Student: The target is a PTS EIIA type-2 domain-containing protein from a Phycisphaerae bacterium, and the binder is a 94-residue minibinder.

Target: MLSEFLNPKLVQRLDPSPEINLFIRSVCQEVSVAVGLAETTLEQAFLARMRSGAVSTPEGVAFLHAVVVGAKQTVVGCCVMPKGLLLDYTNPPADIIFTLVGNSETPWQHVRLLARLSRIACDADTRKRIKNAANNDALLATLLEEDKRHG

Starting design: NKEEKIDKELKKVVKEFKKQFKEFKKRFKETKDKNPIFLFKLLLATVETILELVEEQDDHHGGDDDHRRRRRRYRRRLRRLSFRMQRFIDRNRR

The two are predicted to dock like this:
């Protein structure tokens, strides 16, 4: 279940949108504490994954994700950015950005979580409810509710 | 048994991809939402990367041909699901 992995400190509504490098750095700071890896290791893993292929969709969803050797646990986050953030040049800015760092001891869990997030993000009504969450607490509550609905 | 654990996890992944394909068909007919095809391709690429890492770590001596054959079969099934999803889009645009 998504609730097992969601980190409340990584569930944020951000308006105005941060600059992409500052956003990635702030995510790495929180993930570093949660998984026990250096911030630079995480940043390099995210950037490498972003360079290897598209991480966003035409519908405004993006995934900042990596499977990293040595991660002590799996971590999930979600940021809503009403003004959008451009993560790759082939898609419009994303206003929903999921964060997912995979535990190297259970790499298939990463695939299953990514698949679950993808299923949640497929539904246009679900995307609308996530985007309309008024604050961080509302966003967290909405994510948990949508996980149950699609579960 | 590490090899058995990998096969079980991959089987679960195949079940998840089949579930996503069914949901995709429903949503595409209702809304023409193409979002799932990009996400499905992302998932597939992630699975391919993980399988390569697992195979590189395999002790070759008995890297057990049955397990390797099963993993290849599951990989082919996942690729087939991806192609079927794309073909479904193409058919329903005409």
């Amino acid at each position: 279940m998504l609730s097992e992995f969601l980190n409340p400190k990584l569930v944020q509504r951000l308006d105005p949108s941060p600059e992409i490098n500052l956003f990635i750095r702030s995510v790495c700071q929180e993930v570093s504490v949660a998984v026990g890896l250096a911030e630079t290791t995480l940043e390099q893993a995210f950037l490498a994954r972003m360079r290897s292929g598209a991480v966003s969709t035409p519908e405004g969803v993006a995934f900042l994700h990596a499977v990293v050797v040595g991660a002590k646990q799996t971590v999930v986050g979600c940021c809503v950015m009403p003004k959008g953030l451009l993560l790759d040049y082939t898609n419009p800015p994303a206003d929903i950005i999921f964060t997912l760092v995979g535990n190297s001891e259970t790499p298939w869990q990463h695939v299953r979580l990514l698949a679950r997030l993808s299923r949640i993000a497929c539904d246009a009504d679900t995307r609308k409810r996530i985007k309309n969450a008024a604050n961080n607490d509302a966003l967290l509550a909405t994510l948990l509710e949508e996980d149950k609905r699609h579960g | 048994n590490k090899e058995e654990k990998i096969d079980k996890e991959l089987k679960k992944v195949v079940k998840e991809f089949k579930k996503q394909f069914k949901e995709f068909k429903k949503r595409f007919k209702e809304t023409k939402d193409k979002n799932p095809i990009f996400l499905f391709k992302l998932l597939l690429a992630t699975v391919e990367t993980i399988l390569e890492l697992v195979e590189e770590q395999d002790d070759h001596h008995g890297g057990d041909d049955d397990h390797r054959r099963r993993r290849r079969r599951y990989r082919r099934r996942l690729r087939r699901l991806s192609f079927r999803m794309q073909r479904f889009i193409d058919r329903n645009r005409r």

How does it sit?

Tutor: Every structure and outcome here is predicted, and none is measured. The binder's first helix lies along target Trp108, Val111 and Ala115, with salt bridges to Arg112 and Arg119. Its second runs from target Glu59 and Cys122 across Phe63 and Leu114 to Pro107. Each round makes substitutions in the binder and is compared with the current lead.

Student: We begin with Lys19 to Pro, Phe38 to Thr and Leu43 to Glu. Lys19 sits near target Arg119, Phe38 touches Pro58, and Leu43 rests on Leu114 and Ala115. Would dropping this variant mean missing a better binder?

Tutor: No, predicted binding declines sharply, and no reliable pose emerges. Proline in a helix, a lost ring or a charge against nonpolar residues could each be responsible.

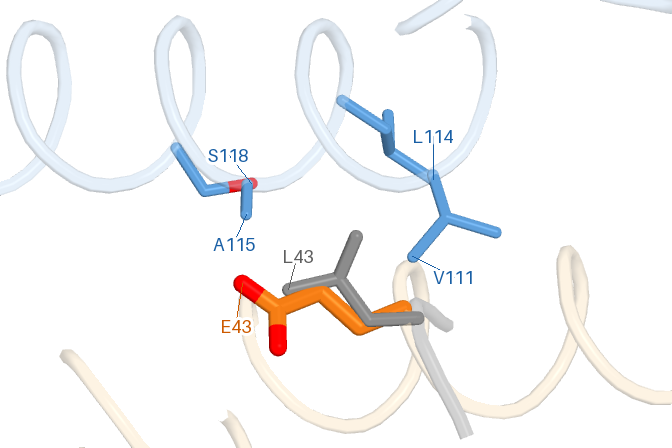
Leu43 to Glu near target Leu114 and Ala115, with the old side chain gray, the new orange and target residues blue. These views use one predicted model apiece and draw its polar contacts as dashes; only those that persist from model to model count as bonds in the text.

Student: Is binding impaired by Phe17 to Tyr with Leu43 to Gly? Phe17 grazes target Val111, and Leu43 covers Leu114 and Ala115.

Tutor: Yes, severely in the prediction, and the placement is uncertain. Glycine may leave a cavity and loosen the helix, though tyrosine could contribute.

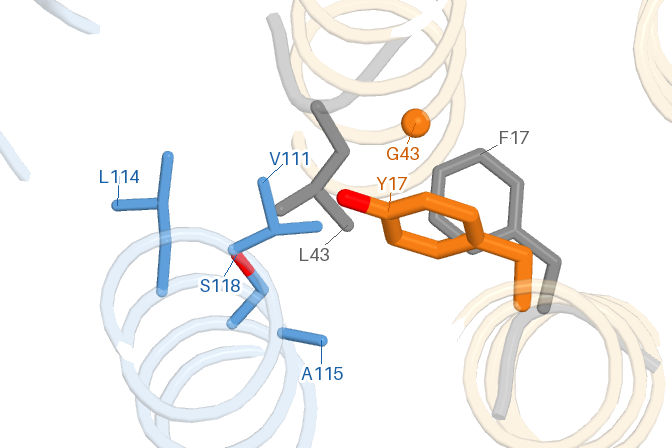
Leu43 to Gly and Phe17 to Tyr, overlaid on the earlier pose near target Val111 and Leu114.

Student: Leu42 contacts target Phe63, His65 and Leu114, next to Leu43's patch. Is Leu42 to Ala with Leu43 to Ile a gain-of-binding variant?

Tutor: No, it is predicted to lose heavily, with no dependable pose. Shrinking one leucine and reshaping the other probably spoils the hydrophobic fit.

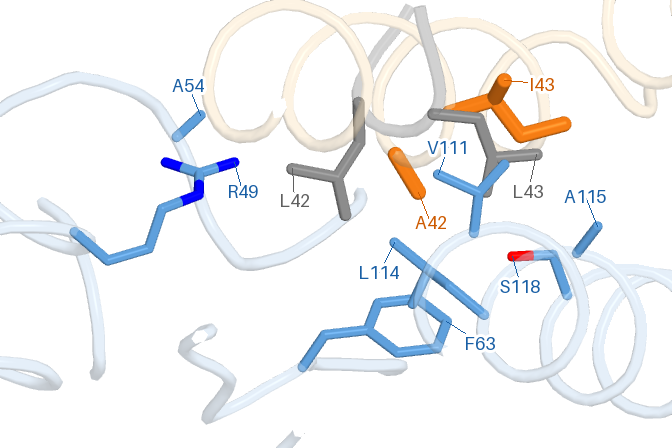
Leu42 to Ala and Leu43 to Ile near target Phe63 and Leu114.

Student: Thr46 only brushes target Arg49, His65, His110, Val111 and Leu114. Would I miss anything by skipping Thr46 to Ser?

Tutor: No, expected binding declines, and the pose is uncertain. Serine lacks threonine's methyl group, which may fill a small space among those residues.

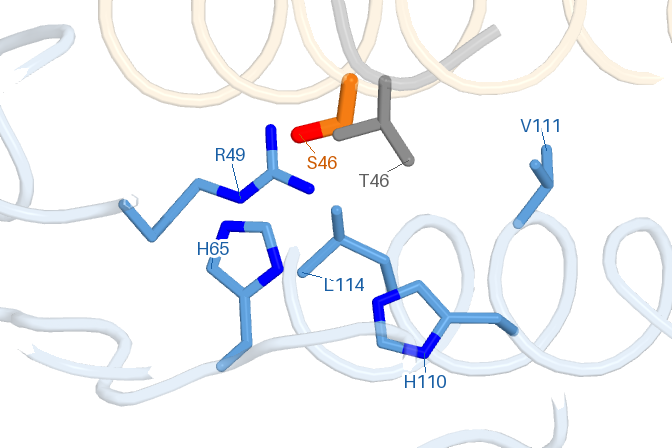
Thr46 to Ser among target His65, His110, Val111 and Leu114.

Student: Asn35 hydrogen-bonds with target Glu59 and the backbone of Ala121. Does Asn35 to Met impair binding?

Tutor: Not at all; predicted binding is enhanced, making this the current lead. Methionine lies against target Thr57, Glu59, Val61, Ala121 and Arg127. Its long, flexible side chain plausibly gains more in packing than it loses in hydrogen bonds.

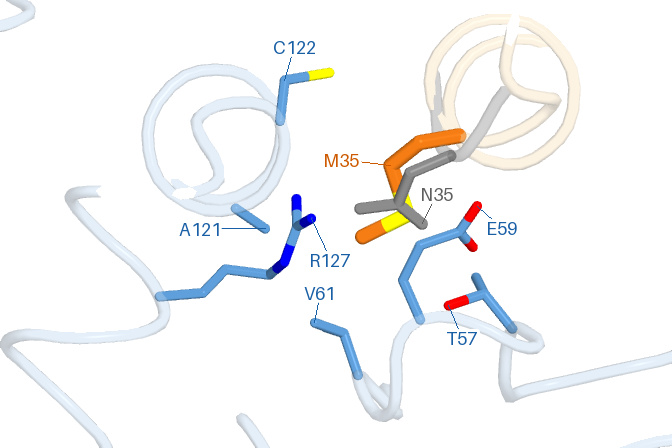
Asn35 to Met near target Thr57, Glu59, Val61 and Ala121.

Student: From that same niche, does Met35 to Ile gain binding?

Tutor: No, the model has it losing. Isoleucine keeps those neighbors and adds target Cys122 and a backbone hydrogen bond to Glu59, so the contacts don't explain the loss.

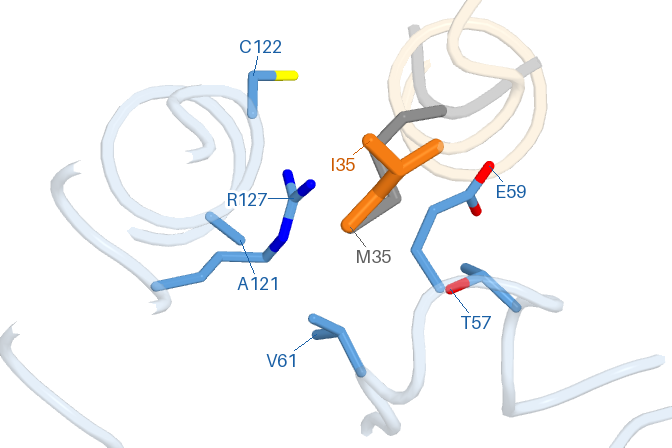
Met35 to Ile near target Glu59, Val61 and Cys122.

Student: Gln20 touches target Ala115, and Asp33 lies near the like-charged Glu59. I'm tempted to drop Gln20 to Glu with Asp33 to Leu. Would I miss a better binder?

Tutor: No, computed binding declines. Glu20 forms a salt bridge with target Arg119, but binder Glu16 loses its own, and Leu33 finds no lasting partner. The new bridge may merely replace the old.

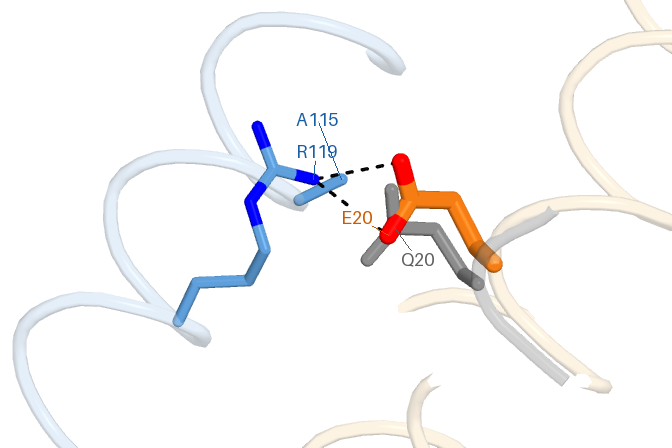
Gln20 to Glu beside target Ala115 and Arg119.

Student: Is binding impaired by Lys5 to Tyr, Leu42 to Tyr and Leu43 to Ser? Lys5 has no regular partner, while the leucines cover target Phe63, Leu114 and Ala115.

Tutor: Yes, it is predicted to suffer, and no trustworthy pose appears. A bulky ring and a small polar group may suit that nonpolar patch poorly.

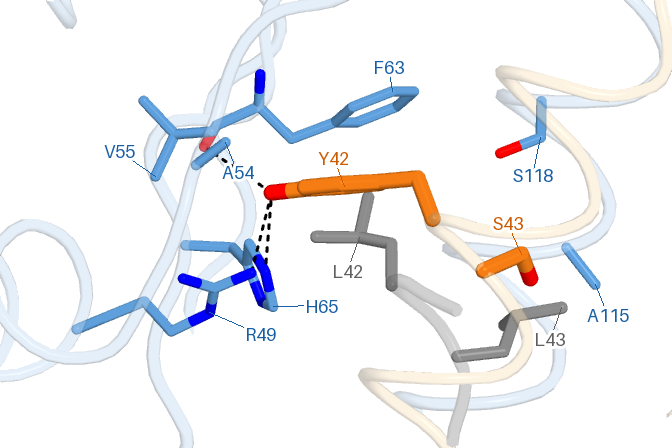
Leu42 to Tyr and Leu43 to Ser near target Phe63, His65 and Ala115.

Student: Lys2 forms a salt bridge with target Glu105. Does Lys2 to Arg count as a gain?

Tutor: No, the predicted effect is neutral. Arginine holds no steady contact, suggesting that this bridge at the helix tip matters little.

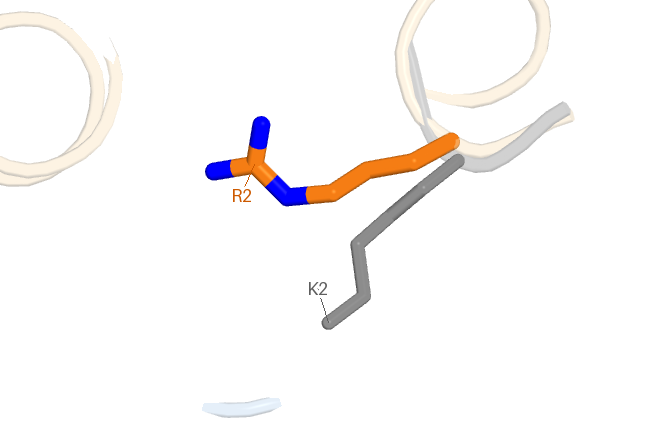
Lys2 to Arg, with the old binder overlaid on the new pose and no target residue close enough to draw.

Student: Next come Glu3 to Gln, Glu9 to Ala and Thr49 to Asn. Only Glu9 has a steady partner, target Trp108. Would discarding this set cost me a better binder?

Tutor: Yes, keep it; it is predicted to bind better and becomes the current lead. Ala9 nestles against target Pro107 and Trp108, Asn49 grazes Arg49 and Ser52, and Gln3 stays clear. A small nonpolar residue may let the helix settle closer, but no substitution can take sole credit.

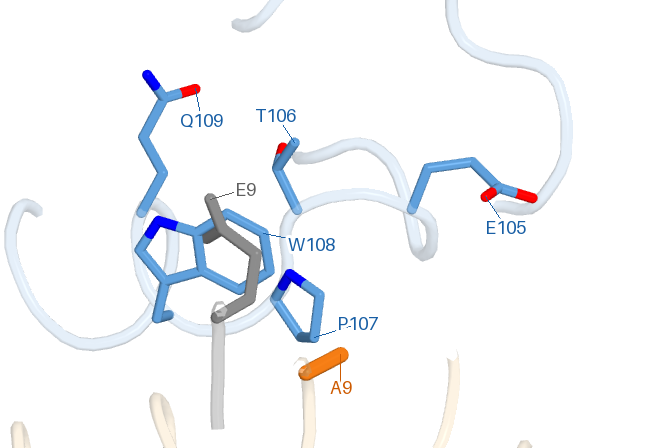
Glu9 to Ala beside target Pro107 and Trp108.

Student: Lys12 also leans on target Trp108. Does Lys12 to Leu hurt binding?

Tutor: No, modelled binding is preserved, and the lead stays. Leucine touches the same ring, which lysine's carbon chain perhaps already covers adequately.

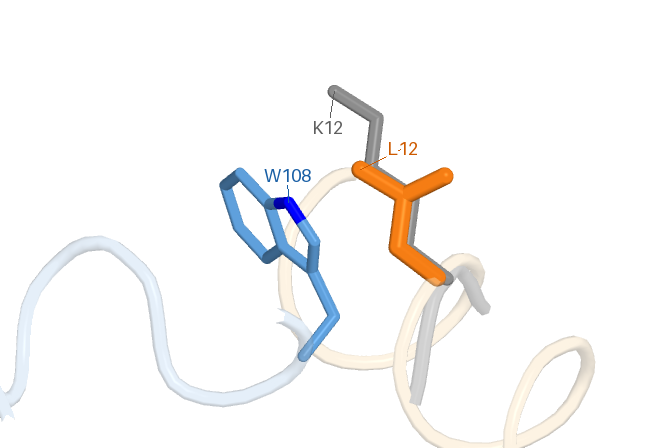
Lys12 to Leu against target Trp108.

Student: Met35 now touches target Thr57, Glu59, Val61, Ala121 and Cys122. Is Met35 to Ile a gain in this background?

Tutor: No, it is predicted to be neutral. Isoleucine makes no steady contact, while binder Phe38 reaches target Phe63 and Leu42 reaches Ala54. Those shifts may compensate, so the cost of isoleucine seems to depend on context.

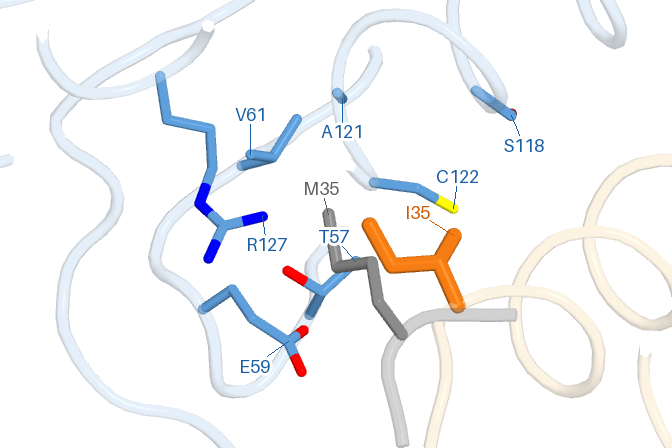
Met35 to Ile near target Thr57, Val61 and Cys122.

Student: Leu39 sits against target Phe63, Ser118 and Cys122. Would I miss out by dropping Leu39 to Met?

Tutor: Yes, expected binding improves, and this is now the current lead. Methionine keeps Phe63 and Ser118, while binder Asn49 hydrogen-bonds to target Ser52 and Leu53 meets Val69. A more flexible side chain may help the whole helix seat itself.

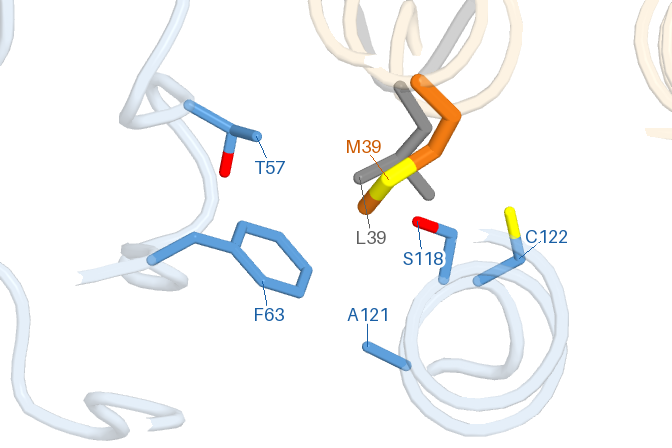
Leu39 to Met near target Phe63, Ser118 and Cys122.

Student: Asp33 lies near target Glu59 and forms a salt bridge with Arg127. Is Asp33 to Asn damaging?

Tutor: No, binding holds in the prediction. Asparagine just skims target Glu59 and Cys122. Losing a repulsion and an attraction together may cancel out.

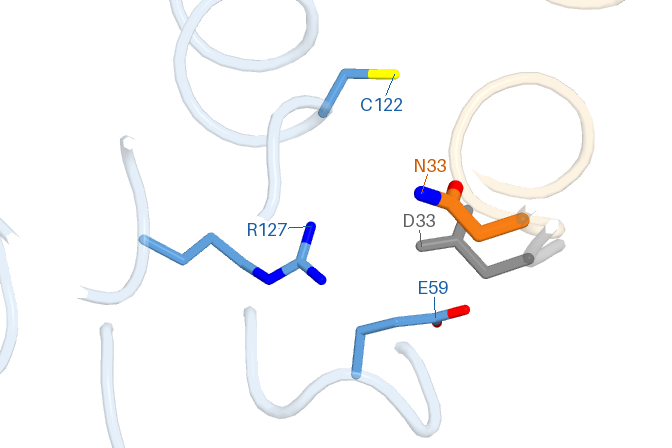
Asp33 to Asn near target Glu59 and Arg127.

Student: Glu23 has no consistent target contact. Should Glu23 to Asp be considered a gain?

Tutor: No, computed binding is about the same. Aspartate only grazes target Arg119. Binder Asn49 loses its bond to target Ser52, which hints that the bond is dispensable.

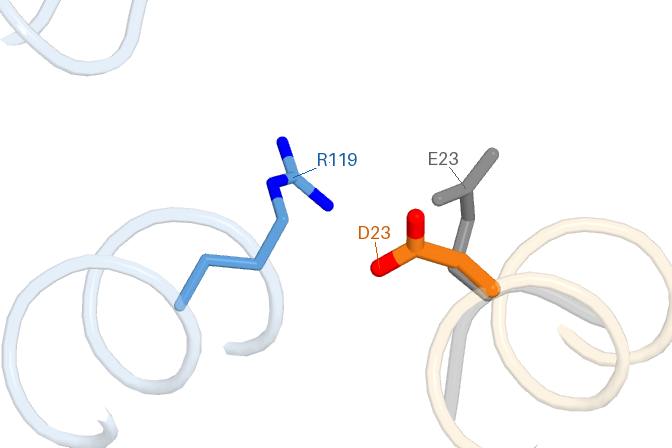
Glu23 to Asp near target Arg119.

Student: Take Val13 to Thr, Arg27 to Lys and Met35 to Ile. Val13 touches target Pro107 and Trp108, Arg27 brushes Arg119, Cys122 and His150, and Met35 occupies its niche by Val61. Would skipping them forfeit a better binder?

Tutor: No, predicted binding is similar, so the lead stands. Thr13 keeps Pro107 and hydrogen-bonds to Trp108's backbone, Lys27 has no steady partner, and Ile35 keeps only Cys122. Gains and losses may balance.

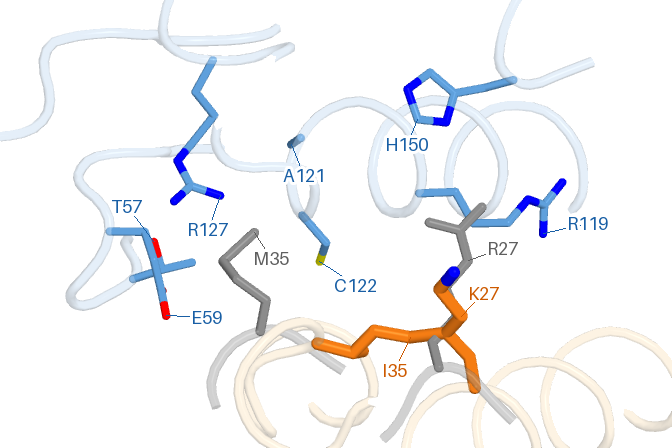
Met35 to Ile and Arg27 to Lys near target Arg119 and Cys122.

Student: Is binding impaired by Phe17 to Trp, Phe38 to Val and Leu53 to Ile? Phe17 skims target Val111, Phe38 covers Thr57 and Pro58, and Leu53 meets Val67 and Val69.

Tutor: Yes, the prediction is weaker. Trp17 has no stable contact, while Val38 and Ile53 keep their predecessors' partners. Valine may cover the loop less fully than phenylalanine, but the cause isn't isolated.

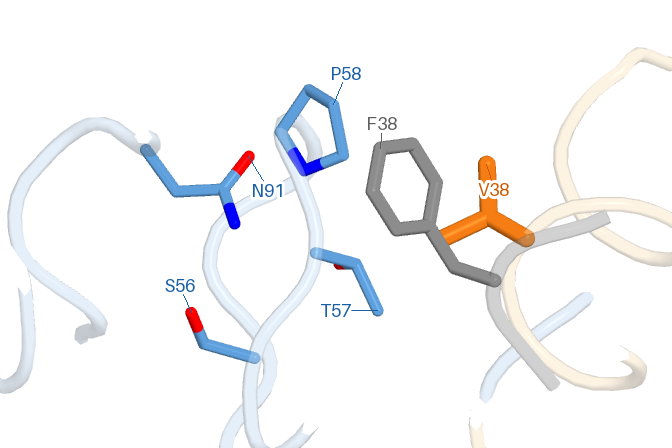
Phe38 to Val beside target Thr57 and Pro58.

Student: Pro36 lightly touches target Cys122, and Ala45 brushes Arg49, Gly53 and Ala54. Is Pro36 to Val with Ala45 to Ser a gain-of-binding variant?

Tutor: Yes, it gains predicted binding and becomes the current lead. Val36 still only grazes Cys122, while Ser45 hydrogen-bonds with target Arg49 and His65. A small hydroxyl plausibly suits this polar spot, though replacing proline could also help.

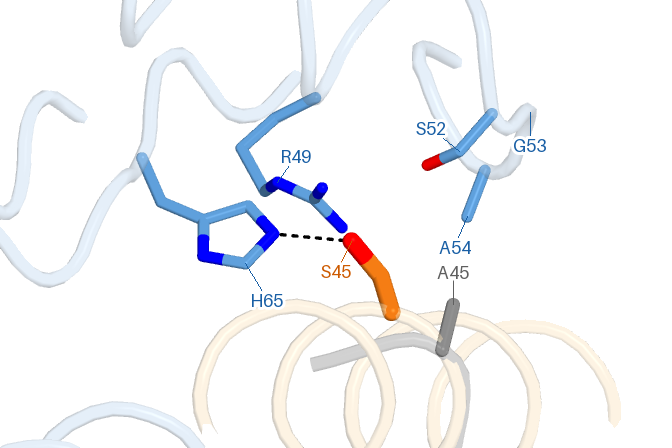
Ala45 to Ser near target Arg49 and His65.

Student: Which design is best overall?

Tutor: That one, with a confidently modelled interface and far better predicted binding than the start. It carries Glu3 to Gln, Glu9 to Ala, Asn35 to Met, Pro36 to Val, Leu39 to Met, Ala45 to Ser and Thr49 to Asn.

Final design: NKQEKIDKALKKVVKEFKKQFKEFKKRFKETKDKMVIFMFKLLLSTVENILELVEEQDDHHGGDDDHRRRRRRYRRRLRRLSFRMQRFIDRNRR

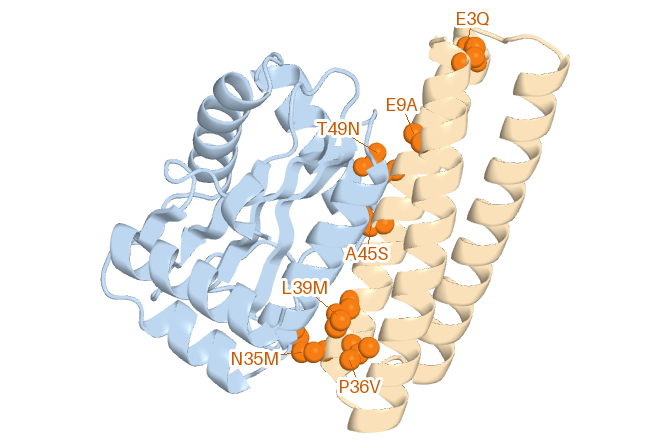
The final complex, with the target pale blue, the binder pale orange and side chains changed from the start as orange spheres.

Student: So what does this target want?

Tutor: The predictions favor nonpolar packing with polar contacts alongside. Binder Met35 and Met39 bring flexible side chains around target Ala121, Cys122 and Ser118, and each helped as a single substitution. Phe38 and Leu42 cover target Phe63, while Ala9 and Val13 fit against Pro107 and Trp108. Small polar Ser45 and Asn49 meet target His65 and Arg49, though both arrived with other substitutions.

The predictions argue against trimming binder Thr46 to serine or replacing Leu42 or Leu43. Every variant altering those leucines fared worse, although none changed one alone and Leu43 has no steady contact in the final pose. Isoleucine at 35 never beats methionine, and adjusting peripheral charges at 2, 23 or 33 brings no predicted gain.